Interviewer: The target is a UPF0305 protein from an unclassified Dehalobacter, possibly just one domain, and the binder is an antibody Fv.

Target: MIKNEREIVKLKMARIMNTQDLFIIIKNEAESLHIENFLNLNKSTNQVFEPGSIEYISNLMSNYNLSNYFEIIRKENVNNPEDINPHLIEDFSNRIEIYMDENAPGQIDLKQYIRIISTYLAFISKKPLHPLGMIMQGTEKIIKQNDKYYCPMRRAQIKGKLSLCIYCVCRDITELKND

Starting design: VH: QVQLQQSGADLVRPGASVKLSCTASGFSITQYSMHWVKQRPEQGLEWIGRIDASRGETKYAPKFQDKATLTADTSSNTAYLQLSSLTSEDTAVYYCGRLFIRGSWGQGTTLTVSS VL: DIVMTQSQKLMSTSVGDRVSITCKASQIIIEVVAWYQQKPGQSPKPLIYLASSRQTGVPDRFTGSGSGTDFTLTINNVQSDDLADYFCLQNVLAPWTFGAGTKLELK

What is the site like?

Designer: It is mostly helical, with a hydrophobic patch including Leu66, Tyr69, Phe70 and Ile73, and polar residues such as Glu31, His34, Glu36, Arg74 and Asp109. Binder residues carry HC or LC for heavy or light chain, numbered sequentially; unprefixed residues are the target's. All structures and outcomes are computed, with no experiment behind them.

Interviewer: Each design builds on the best so far, the template. What happens with HC Y32L, S33D and F100N?

Designer: That design ranks far lower, with no reliable pose. In the template, HC Tyr32 rests against Glu31 and Ser32, HC Ser33 hydrogen-bonds to His34, and HC Phe100 meets Ile35. No single mutation can be blamed.

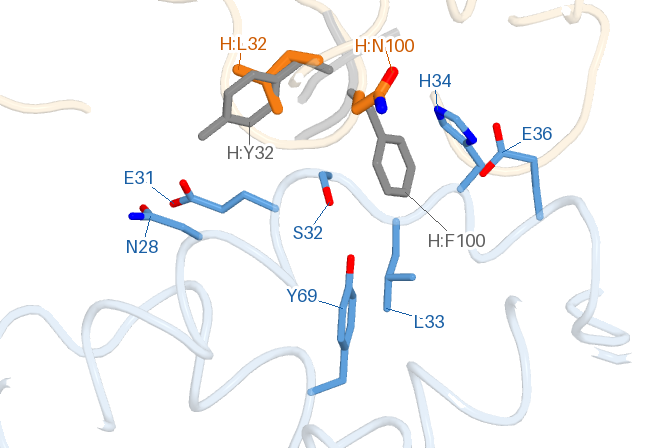
HC Y32L and F100N near Glu31, Ser32 and His34, with old side chains gray, new ones orange and target residues blue. Only one of the repeated predictions is pictured each time, with dashes for its possible hydrogen bonds; the description keeps to bonds found in a majority of the models.

Interviewer: And HC S33D and D52G with LC L50F?

Designer: They are predicted to be strongly deleterious, leaving the placement uncertain. LC Leu50 nestles among Phe70, Ile73 and Arg74, where a ring may be too bulky, though the mutations near His34 could also matter.

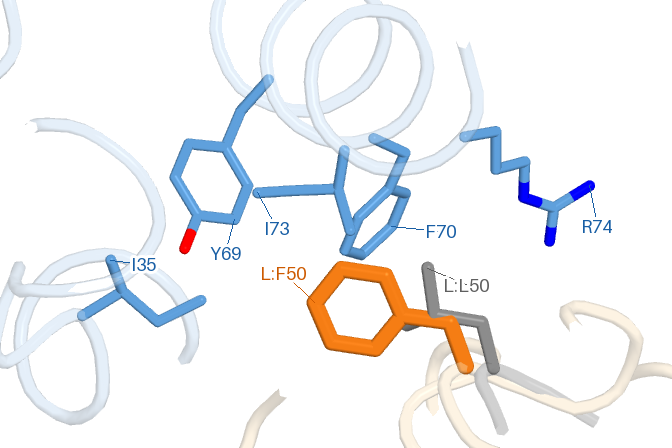
LC L50F beside Phe70, Ile73 and Arg74.

Interviewer: What about HC S33D and F100N with LC A94P?

Designer: The modelled interface improves, making this the template. HC Asp33 keeps the His34 hydrogen bond, HC Asn100 gives up Ile35, and LC Pro94 reaches Glu36, which alanine did not. The proline may help, but its effect is not isolated.

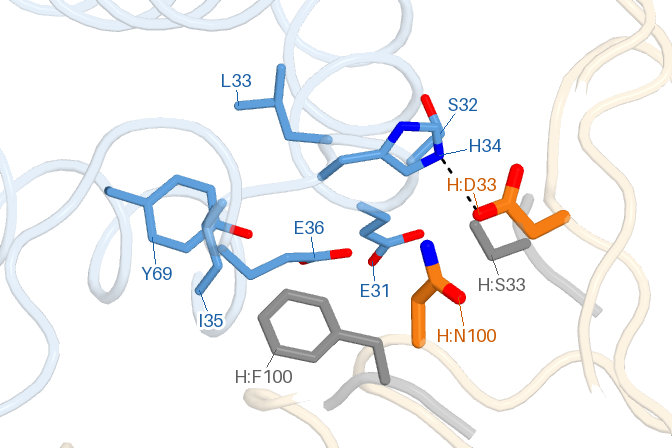
HC F100N and S33D around Ser32, His34 and Ile35.

Interviewer: How do HC R50M, R55K and R98I fare?

Designer: They are predicted to weaken binding greatly, and no dependable pose emerges. HC Arg50 lies against His34, HC Arg55 forms a salt bridge with Asp109, and HC Arg98 grazes Glu31. Lysine keeps the charge, but all the replacements lose arginine's branched hydrogen-bonding tip.

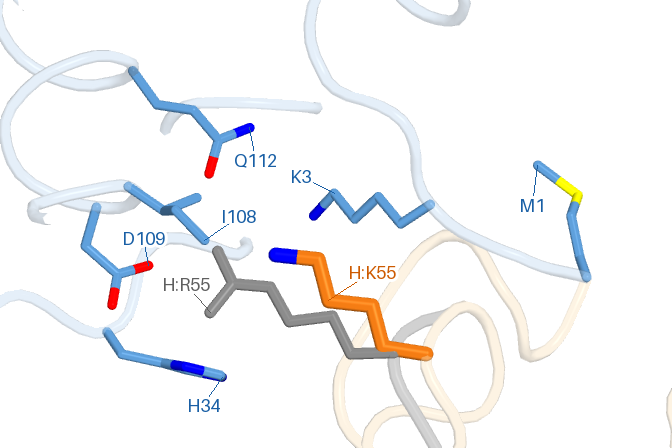
HC R55K, overlaid on the template's pose, near Asp109 and Gln112.

Interviewer: LC S52V, S53G and V92I?

Designer: Predicted to be neutral, so the template stays. LC Ile92 touches Ile35 and Leu41 as valine does, and LC Val52 still only skims Arg74. LC Gly53 loses a hydrogen bond to Arg74, suggesting that bond is dispensable.

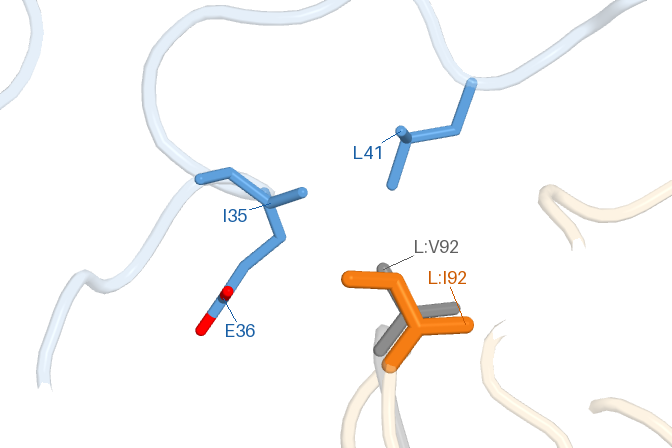
LC V92I beside Ile35 and Leu41.

Interviewer: What of HC D33Y and N100P with LC I28T?

Designer: The design ranks far lower and cannot be placed reliably. Tyrosine may crowd His34, the partner of HC Asp33, and proline may distort the heavy chain's third binding loop. LC Ile28 has little contact to lose.

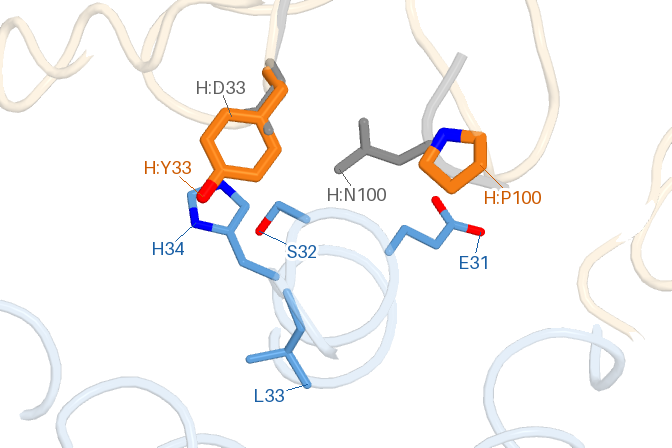
HC D33Y and N100P, overlaid on the template's pose, near Ser32 and His34.

Interviewer: And HC R50I with LC Y49R and L93G?

Designer: The modelled interface deteriorates severely, with no trustworthy pose. The original residues touch His34, Ile73 and Leu41, respectively. LC Arg49 would bring positive charge near Arg74, and LC Gly93 offers Leu41 no side chain; either might contribute.

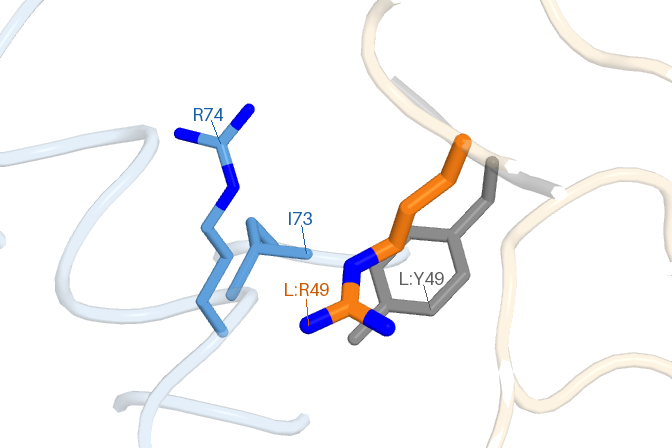
LC Y49R, overlaid on the template's pose, by Ile73 and Arg74.

Interviewer: What do HC S54T and LC Y49S and L50V do?

Designer: They are predicted to weaken binding sharply. LC Ser49 loses Ile73, while LC Val50 loses Phe70 and the backbone hydrogen bond to Arg74. The bond from LC Ser53 to Arg74 also goes. HC Thr54 makes no lasting contact, so poorer coverage of the hydrophobic patch seems the likelier cause, despite gains elsewhere.

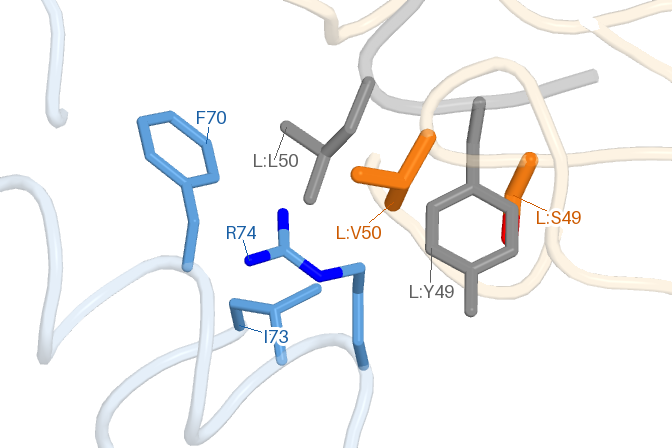
LC L50V and Y49S facing Phe70, Ile73 and Arg74.

Interviewer: HC Q31T, S54D and R102Y?

Designer: That ranks about level and is not kept. HC Tyr102 replaces salt bridges to Glu31 and Glu76 with hydrogen bonds to Lys27 and Glu31, and removes a like charge near Lys27. HC Thr31 loses a backbone bond to Ser32. Gains and losses may cancel.

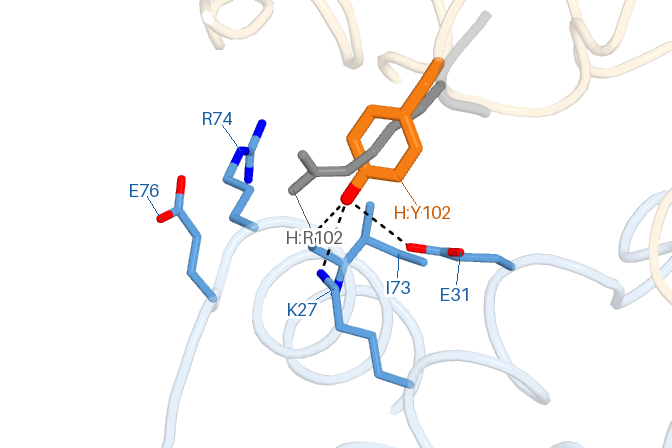
HC R102Y among Lys27, Glu31 and Glu76.

Interviewer: How about HC S54K and N100F with LC N91E?

Designer: This design ranks lower. None of the new side chains holds a target contact, and LC Tyr49 loses Ile73. The contacts explain little beyond that.

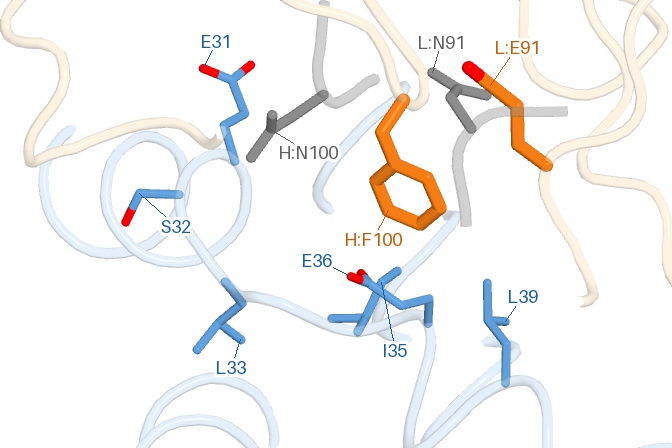
HC N100F and LC N91E near Glu31, Ile35 and Glu36.

Interviewer: And HC D33S, A53V and G56R?

Designer: These are predicted to strengthen binding and enter the template. The restored HC Ser33 still bonds to His34, while HC Val53 and HC Arg56 make no stable contact. Nearby, HC Asp52 gains a hydrogen bond to His34, and HC Arg55 gains one to the Ser32 backbone, so the benefit may come from repositioning their loop.

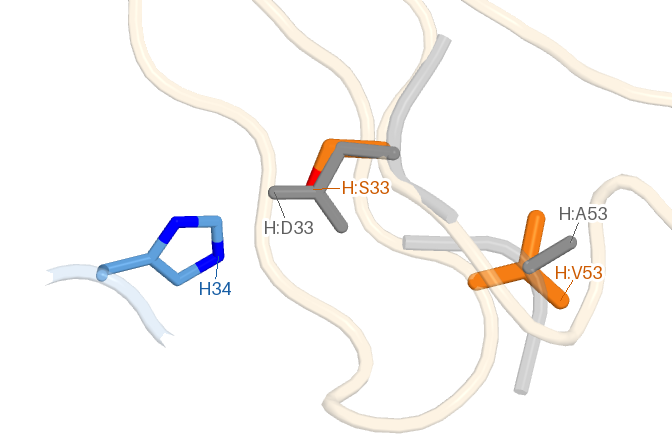
HC D33S and A53V with His34.

Interviewer: What comes of HC R50H, D52E and R55L?

Designer: The modelled interface deteriorates badly, and the pose becomes uncertain. In the template, HC Arg50 pairs with Glu36, HC Asp52 bonds to His34, and HC Arg55 links Ser32, Asp109 and Gln112. This network probably depends on both charge and reach.

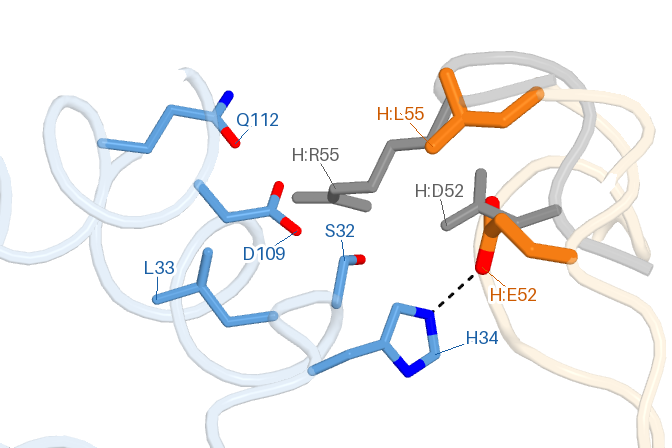
HC R55L and D52E near His34, Asp109 and Gln112.

Interviewer: HC I101T with LC Y49H and S53T?

Designer: The ranking hardly moves, and the template stands. HC Thr101 keeps Ile73 but loses Tyr69, and LC His49 only brushes Ile73. Added packing, of LC Thr53 against Arg74 and LC Ile30 against Phe70, may compensate.

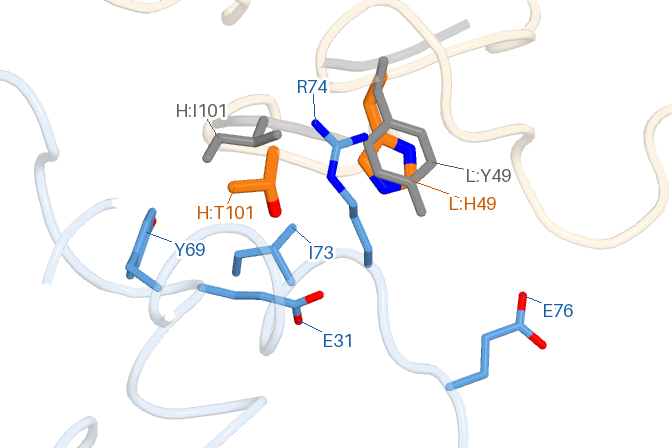
HC I101T and LC Y49H beside Tyr69, Ile73 and Arg74.

Interviewer: What about HC Y32L and L99G with LC S52Y?

Designer: The combination is predicted to be beneficial and becomes the template. LC Tyr52 lies against Arg74 and hydrogen-bonds to it, where serine scarcely reaches. HC Leu32 keeps Glu31 but loses a bond to Asn28, and HC Gly99 has no stable contact. An aromatic ring suits arginine's flat tip, though the credit cannot be assigned to it alone.

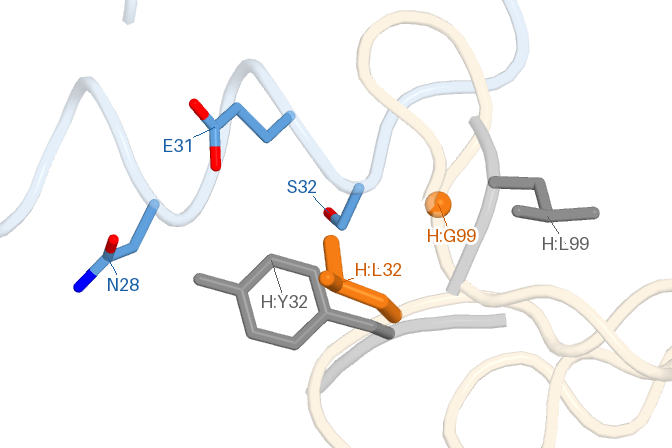
HC Y32L and L99G near Asn28, Glu31 and Ser32.

Interviewer: And HC R55L with LC I30F and P94Y?

Designer: It ranks far lower. HC Leu55 loses the Asp109 salt bridge and the bonds to Ser32 and Gln112, and HC Arg50 loses its bridge to Glu36. LC Phe30 adds Leu41 and LC Tyr94 trades Glu36 for His34, apparently without making up for the polar network.

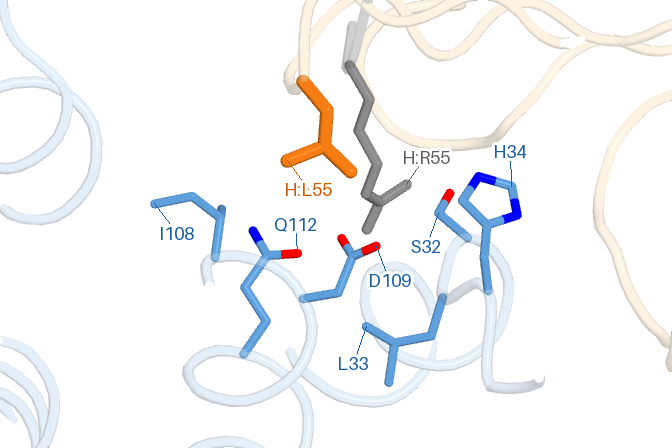
HC R55L facing Ser32, Asp109 and Gln112.

Interviewer: Which design is best overall?

Designer: The one carrying HC Y32L, A53V, G56R, L99G and F100N with LC S52Y and A94P. It ranks far higher than the start, with a confidently predicted interface.

Final design: VH: QVQLQQSGADLVRPGASVKLSCTASGFSITQLSMHWVKQRPEQGLEWIGRIDVSRRETKYAPKFQDKATLTADTSSNTAYLQLSSLTSEDTAVYYCGRGNIRGSWGQGTTLTVSS VL: DIVMTQSQKLMSTSVGDRVSITCKASQIIIEVVAWYQQKPGQSPKPLIYLAYSRQTGVPDRFTGSGSGTDFTLTINNVQSDDLADYFCLQNVLPPWTFGAGTKLELK

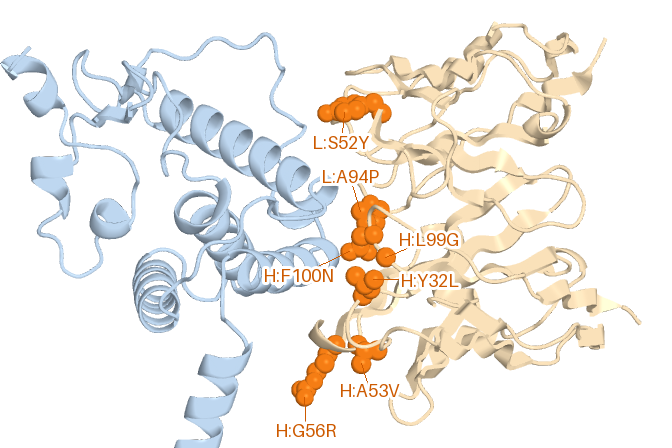
The final complex, with the target pale blue, the binder pale orange and side chains that differ from the start as orange spheres.

Interviewer: What does this target want from a binder?

Designer: The predictions favor a polar network beside a well-covered hydrophobic patch. The network uses long, positive HC Arg50 and HC Arg55 for Glu36 and Asp109, and short, polar HC Asp52 and HC Asn100 for His34. The patch suits aliphatic side chains: LC Ile30 at Leu66, LC Val32 and LC Leu50 at Phe70, and HC Ile101 at Tyr69 and Ile73. Arg74 takes an acidic partner in LC Glu31 and an aromatic one in LC Tyr52.

The predictions disfavor designs that replace HC Arg50 or HC Arg55, or make LC Leu50 larger or smaller, while LC positions 53 and 92 look more tolerant. Since the mutations come in groups, these preferences remain inferences.